# Nanobody variants against a Bacteroidales START-like domain-containing protein

The target, a START-like domain-containing protein from Bacteroidales: MNKEKFVAEYELKSVSPALLWPYIGTKNGLADWFADDVQSDGKLFTFYWNKSSQQAHQVAMRTGLYIRFHWLDDEEEKSFFELRITTSELTGYTMLMVTDFAYPDEMDDSRDLWDHQIETLRRKLGV

The starting nanobody, numbered sequentially along its chain: QVQLVESGGGLVQAGGSLRLSCAASGFTVSSHSMAWFRRAPGKEREFVAAIRQSGGGTYYTDSVKGRFTISRDHAKNTVSLQMNSLRPEDTAVYYCARLRGGSFMPLELFYDYWGQGTRVTVSA

A model of the two together, with the target as the first chain:
Amino acid sequence: MNKEKFVAEYELKSVSPALLWPYIGTKNGLADWFADDVQSDGKLFTFYWNKSSQQAHQVAMRTGLYIRFHWLDDEEEKSFFELRITTSELTGYTMLMVTDFAYPDEMDDSRDLWDHQIETLRRKLGV
Amino acid sequence: QVQLVESGGGLVQAGGSLRLSCAASGFTVSSHSMAWFRRAPGKEREFVAAIRQSGGGTYYTDSVKGRFTISRDHAKNTVSLQMNSLRPEDTAVYYCARLRGGSFMPLELFYDYWGQGTRVTVSA
Repeated sequence: MNKEKFVAEYELKSVSPALLWPYIGTKNGLADWFADDVQSDGKLFTFYWNKSSQQAHQVAMRTGLYIRFHWLDDEEEKSFFELRITTSELTGYTMLMVTDFAYPDEMDDSRDLWDHQIETLRRKLGV
Repeated sequence: QVQLVESGGGLVQAGGSLRLSCAASGFTVSSHSMAWFRRAPGKEREFVAAIRQSGGGTYYTDSVKGRFTISRDHAKNTVSLQMNSLRPEDTAVYYCARLRGGSFMPLELFYDYWGQGTRVTVSA
């Protein structure tokens, strides 16, 4: 069974792309919502939760637009998670587009976990 | 019905070894990422080790790296934790848990099923 790509989109009212970018594209910003602490050495990121850590490579980035990570322990070479800023054509609001990979029978739970993480981001942004 | 049952806990002297086992029913252990957590007296439950769904990528909390090894046995439908070079601070109730989904291995809230625990006591 192979992992499948999925996308989750989150509308962020009253947040500009410029305000959002530091939260998704920097170690200090990610440490405000995604993990308890984040350290980086070049493109190697270490995310901490409590006393535990998980490492990822930054495999792609365009400043102000998106950042993509591959978990080092994920043997699925094609898998990644990505945080991307877009604008809703319908509302004009800033959108955060999350791309991730999950096994088909874990897809709904994976979406729920991202919903939880993004709720923490909303609290930090005041939205 | 999903169930997780831990066994193999006990009393051991510092420097000794112990192997914990987690028997799963109601699902196949290779179909989910699995983890061990522990709760020391008077403390909150903390992440110990995890093994990814298929492929076997593993994670460890810093204090157990190099001493503990998580593994799974598909034929027996079990997850095991080999604990070597045990220290008194490893004294805890150890819990087996199944990840709901995603990649956030150390976060307890992302686990949907838990065993009742097995006690490990490490004497000085």

Every structure and binding outcome described here was predicted by computer, and none was measured.

## CDR3 and the target's aromatic residues

The first step, p.Ser103Ile in the nanobody's CDR3 loop, weakened predicted binding. Neither version could be placed reliably on the target, so no contacts explained the cost of exchanging a small polar side chain for a branched hydrophobic one. The starting nanobody remained the parent sequence, the one on which the next mutation was made.

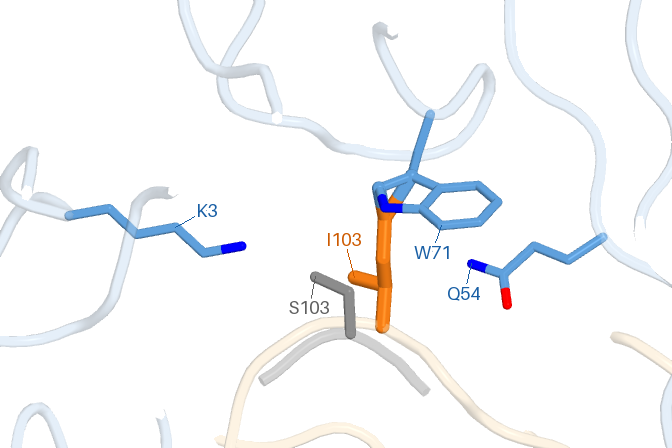
The p.Ser103Ile site, with the old side chain in gray, the new one in orange, and target residues Lys3, Gln54 and Trp71 in blue. Dashes in these pictures mark polar contacts in a single prediction; only those that persist from model to model count as bonds in the text.

With p.Leu107Arg, also in CDR3, predicted binding was stronger. The nanobody now adopted a well-defined position, in which Arg107 lay against the target's Trp49. Arginine's flat, positively charged end can interact favorably with an aromatic ring, which may have given it the advantage over leucine. This variant became the parent sequence.

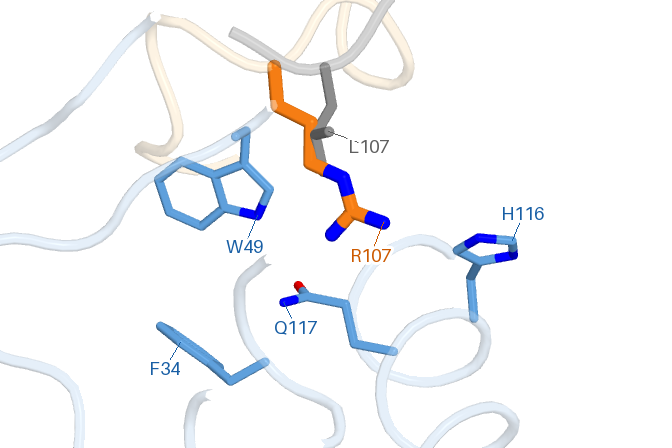
The p.Leu107Arg site with target residues Phe34, Trp49, His116 and Gln117.

Next, p.Phe104Tyr made predicted binding much weaker. In the parent sequence, Phe104 of CDR3 nestled among the target's Phe34, Trp49, Trp71, Trp114 and Gln117, whereas the tyrosine variant had no dependable placement. Tyrosine adds only a hydroxyl, but this largely aromatic pocket probably lacked either the room or a hydrogen-bond partner for it. The mutation was dropped.

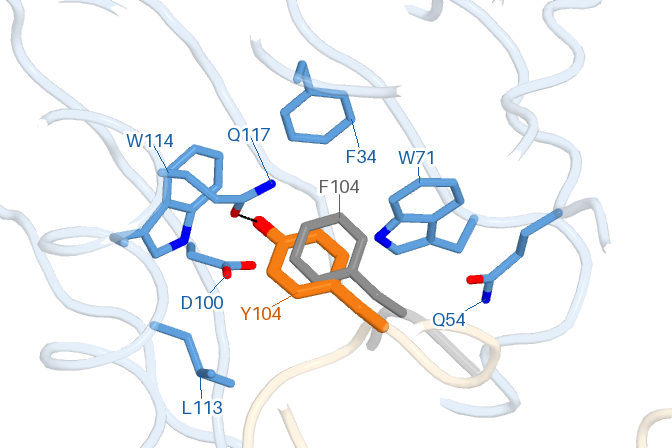
The p.Phe104Tyr site with target residues including Phe34, Trp71, Trp114 and Gln117.

One residue earlier, p.Ser103Phe also caused a large fall in predicted binding. Ser103 had rested against the target's Trp71 and formed a backbone hydrogen bond to its Gln54; with phenylalanine, the arrangement of the complex became uncertain. Together with the isoleucine result, this suggested that the loop needed a small residue here to approach closely. Serine stayed.

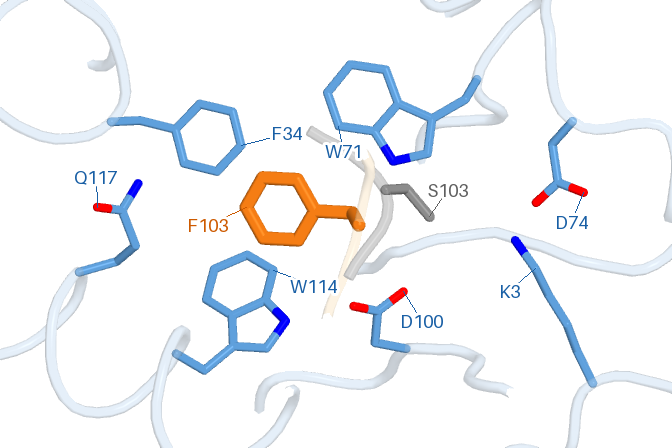
The p.Ser103Phe site with target residues including Lys3, Phe34, Trp71 and Asp74.

Predicted binding was far weaker after p.Arg107Phe. Arginine's contact with the target's Trp49 gave way to a complex that could not be modelled with confidence. Both leucine and phenylalanine had now fared worse than arginine, implying that its charge or reach mattered more than hydrophobic bulk. Arg107 was retained.

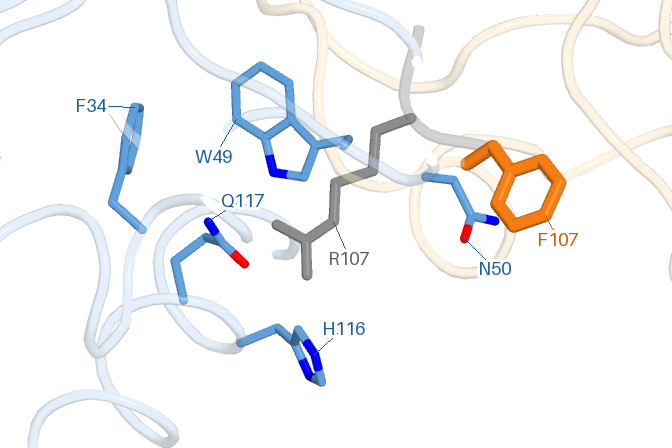
The p.Arg107Phe site with target residues including Phe34, Trp49 and Asn50.

## Polar contacts of CDR2 and CDR3

In CDR2, p.Tyr59Lys sharply weakened predicted binding. Tyr59 had hydrogen-bonded to the backbone of the target's Ser53 and Gln54, both in a strand, and had lain against those two residues and Asp73. The lysine variant yielded no trustworthy set of contacts. A flexible, charged side chain was presumably a poor cover for this stretch of strand, and the parent sequence was unchanged.

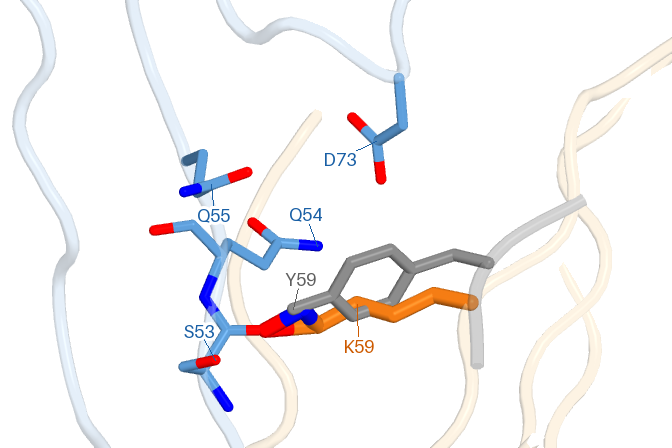
The p.Tyr59Lys site with target residues Ser53, Gln54, Gln55 and Asp73.

The following step, p.Arg100Gly in CDR3, left predicted binding much weaker as well. Arg100 had engaged a target helix through a salt bridge to Asp109 and packing against Leu113. Without it, the nanobody's position was unresolved. Glycine removes the charge and the packing surface while also freeing the backbone, and any of these effects could have contributed. Arginine was kept.

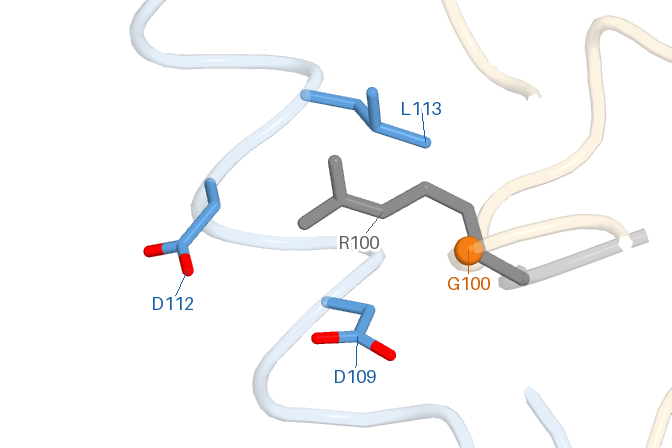
The p.Arg100Gly site with target residues Asp109, Asp112 and Leu113.

Back in CDR2, p.Gln53Arg made predicted binding much stronger. Gln53 had touched and hydrogen-bonded to Tyr103 in a target loop. Arginine gave up the hydrogen bond, kept the packing and added salt bridges to the target's Asp105 and Glu106. Elsewhere, nanobody Arg100 gained a salt bridge to target Asp112, while nanobody Arg52 lost its packing against target Asp74. Placing a positive charge beside two acidic residues was the likeliest source of the gain, and the mutation entered the parent sequence.

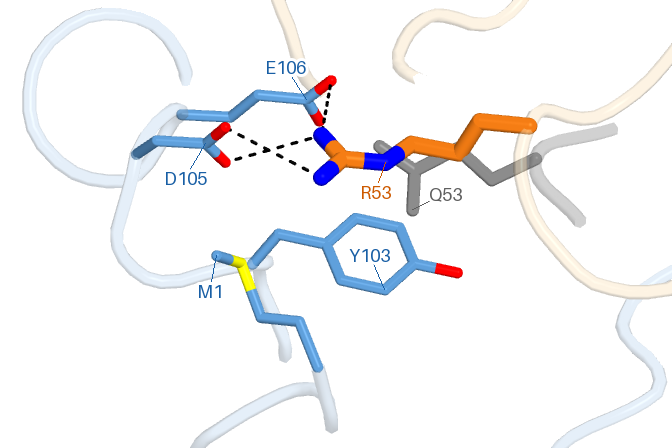
The p.Gln53Arg site with target residues Met1, Tyr103, Asp105 and Glu106.

## Hydrophobic side chains along CDR3

Near the base of CDR3, p.Leu99Tyr gave weaker predicted binding. Leucine and tyrosine each only grazed the target's Glu106, so the local contact explained little. Farther along the loop, however, Phe104 lost contact with the target's Phe34, Trp71 and Gln117 and picked up Gln54. The larger residue may have reshaped CDR3 from its base. It was not carried forward.

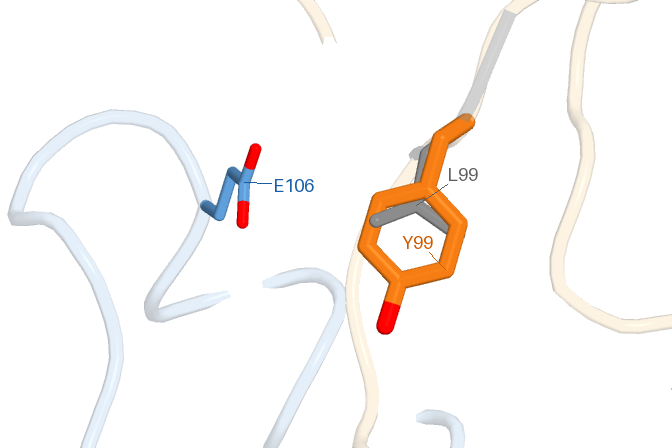
The p.Leu99Tyr site with target residue Glu106.

Predicted binding hardly moved with p.Phe104Pro. Phenylalanine had contacted the target's Phe34, Trp71, Trp114 and Gln117, while proline lay against Trp49 and Trp71. Although the ring looked like an anchor, a compact nonpolar residue apparently served about as well. This fitted the idea that tyrosine had suffered for its added hydroxyl. The parent sequence kept Phe104.

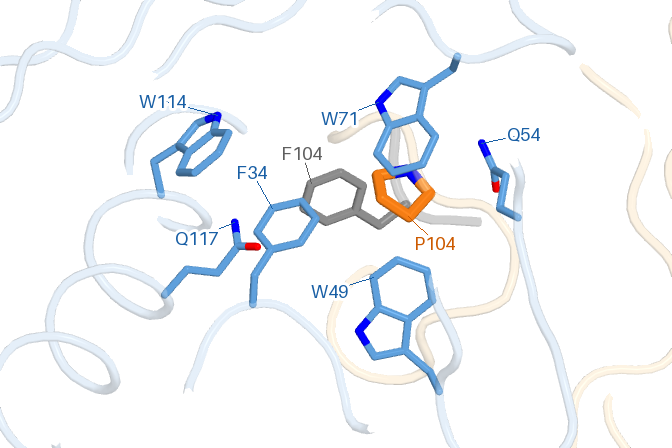
The p.Phe104Pro site with target residues including Phe34, Trp49, Trp71 and Trp114.

After p.Leu109Thr, predicted binding was weaker. The nanobody's Leu109 had leaned on Leu113 and His116, about one turn apart on the target helix, but threonine merely brushed Leu113. Being shorter and more polar, it probably covered this helical face less well. Leucine remained in place.

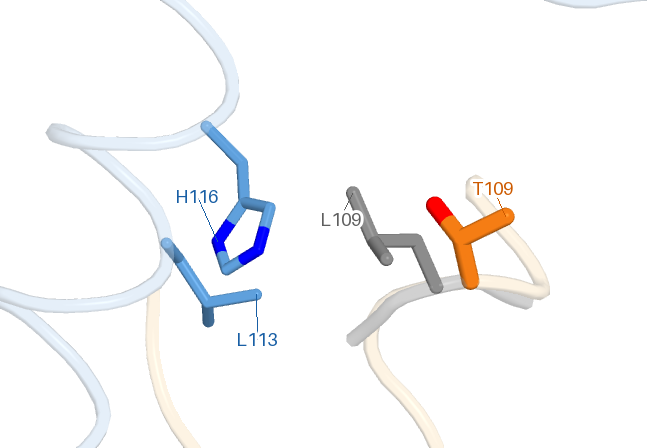
The p.Leu109Thr site with target residues Leu113 and His116.

## The strand around the target's Gln54 and the neighboring pocket

At the next step, p.Tyr59Ile in CDR2 strengthened predicted binding. Isoleucine lost tyrosine's hydrogen bonds to the target backbone and its contact with Ser53, keeping only the packing against Gln54. Meanwhile, nanobody Arg52 gained packing and a salt bridge with target Asp74, and nanobody Met105 settled against target Gln54. A compact hydrophobic side chain may have let these other residues fit better while still covering the strand, as charged lysine seemingly could not. Ile59 joined the parent sequence.

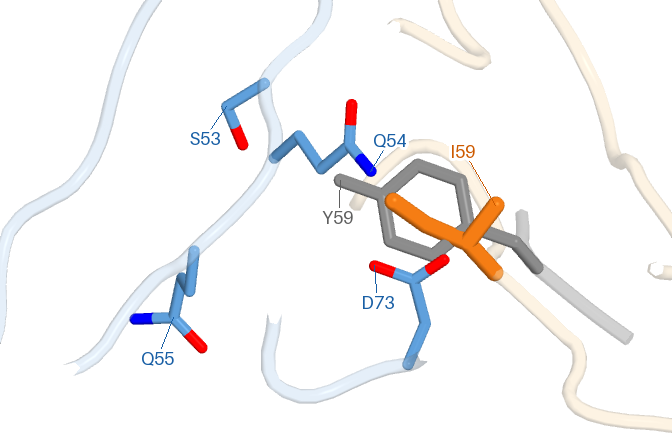
The p.Tyr59Ile site with target residues Ser53, Gln54, Gln55 and Asp73.

In CDR3, p.Phe104Ala left predicted binding about level. Phenylalanine had reached the target's Phe34, Trp49, Trp71, Trp114 and Gln117. Alanine touched only Trp49, and the salt bridge from nanobody Arg52 to target Asp74 also disappeared. The contacts did not explain why this cost so little, but as with proline, filling the pocket seemed optional. The mutation was not adopted.

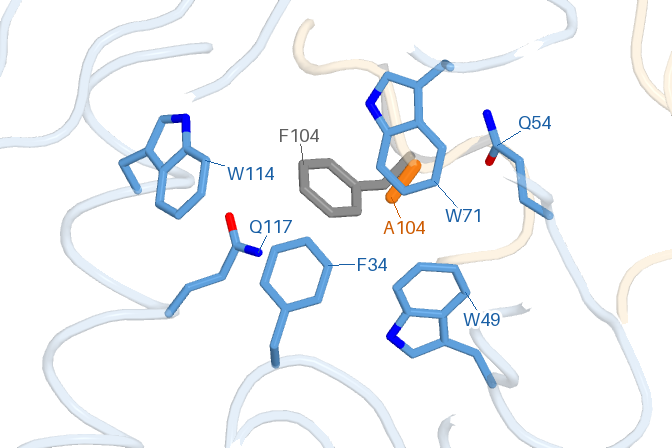
The p.Phe104Ala site with target residues including Phe34, Trp49, Trp71 and Trp114.

## The target's loops and helical face

The CDR2 mutation p.Ser54Val made no clear difference to predicted binding. Serine had only skimmed the target's Glu76 and Tyr103, whereas valine pressed against both and against Met1. These loop residues may have been too exposed or mobile to reward extra hydrophobic contact. Ser54 was retained.

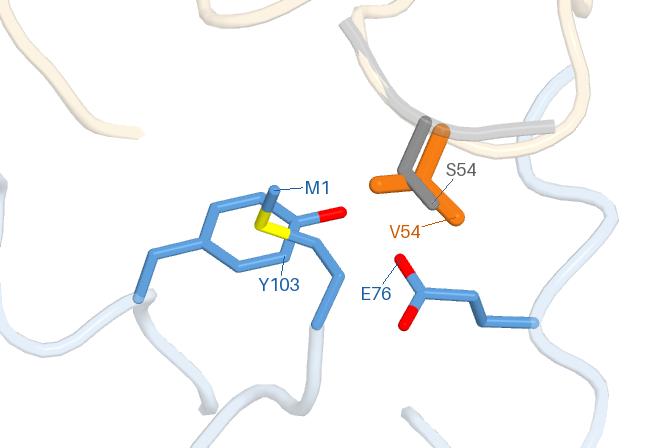
The p.Ser54Val site with target residues Met1, Glu76 and Tyr103.

With p.Leu109Ile in CDR3, predicted binding was essentially unchanged. Both isomers lay against the target's His116, and the nanobody's Phe110 gained a contact with target Gln117. Set beside the threonine result, this suggested that size and hydrophobicity mattered more here than where the side chain branched. The parent sequence kept leucine.

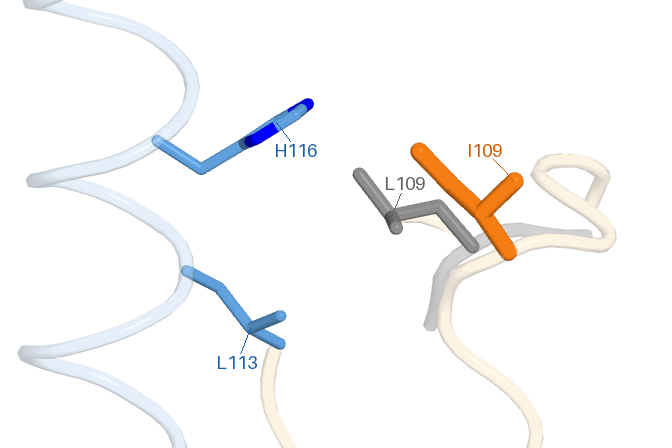
The p.Leu109Ile site with target residues Leu113 and His116.

Predicted binding also held steady after p.Gly56Thr in CDR2. Glycine had made only glancing contact with the target's Glu75, and threonine formed a hydrogen bond to it. Surface hydrogen bonds often just replace bonds to water, which could account for the lack of benefit. The mutation was set aside.

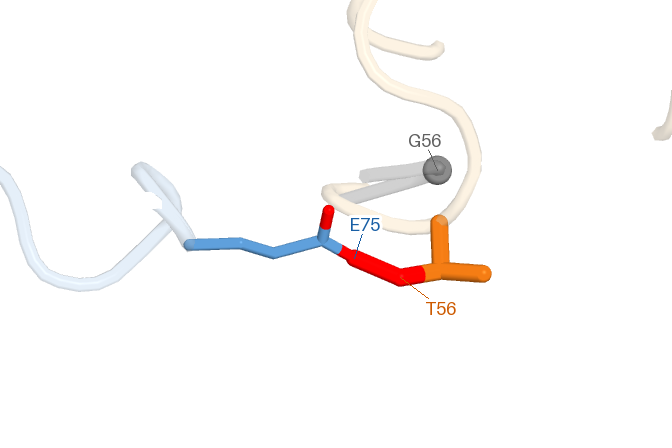
The p.Gly56Thr site with target residue Glu75.

## The whole interface

The best design overall carried p.Gln53Arg, p.Tyr59Ile and p.Leu107Arg. Its interface was confidently modelled, and its predicted binding was far stronger than that of the starting nanobody.

Its sequence: QVQLVESGGGLVQAGGSLRLSCAASGFTVSSHSMAWFRRAPGKEREFVAAIRRSGGGTIYTDSVKGRFTISRDHAKNTVSLQMNSLRPEDTAVYYCARLRGGSFMPRELFYDYWGQGTRVTVSA

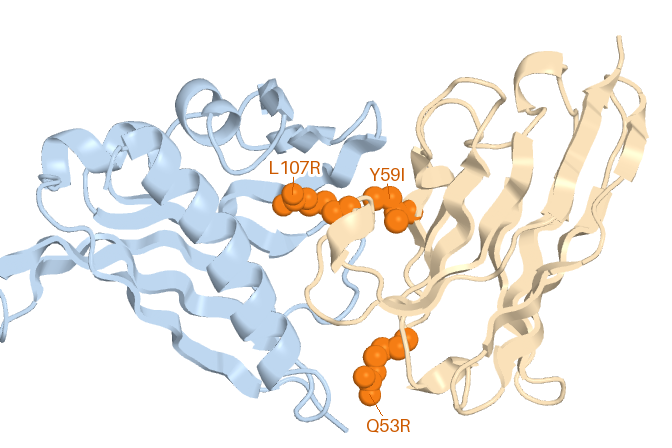
The final complex, with the target in pale blue, the nanobody in pale orange, and the side chains changed by p.Gln53Arg, p.Tyr59Ile and p.Leu107Arg as orange spheres.

The predictions favored a binder that met this target's acidic residues with arginine: Arg53 facing Asp105 and Glu106, and Arg100 facing Asp109. The nanobody's Arg52 likewise paired with target Asp73 and Asp74, although it was never varied. Arginine was also preferred at nanobody position 107, against the target's Trp49.

Around those charges, the predictions favored isoleucine at nanobody position 59 against the target strand, a small serine at 103, and leucine or isoleucine at 109 against the target helix. Position 104 accepted nonpolar residues as different as phenylalanine, proline and alanine, and extra contacts from positions 54 and 56 brought no clear gain. The changes to avoid, judged by predicted binding, were lysine at 59, tyrosine at 99 or 104, glycine at 100, bulky hydrophobic residues at 103 or 107, and the shorter, polar threonine at 109.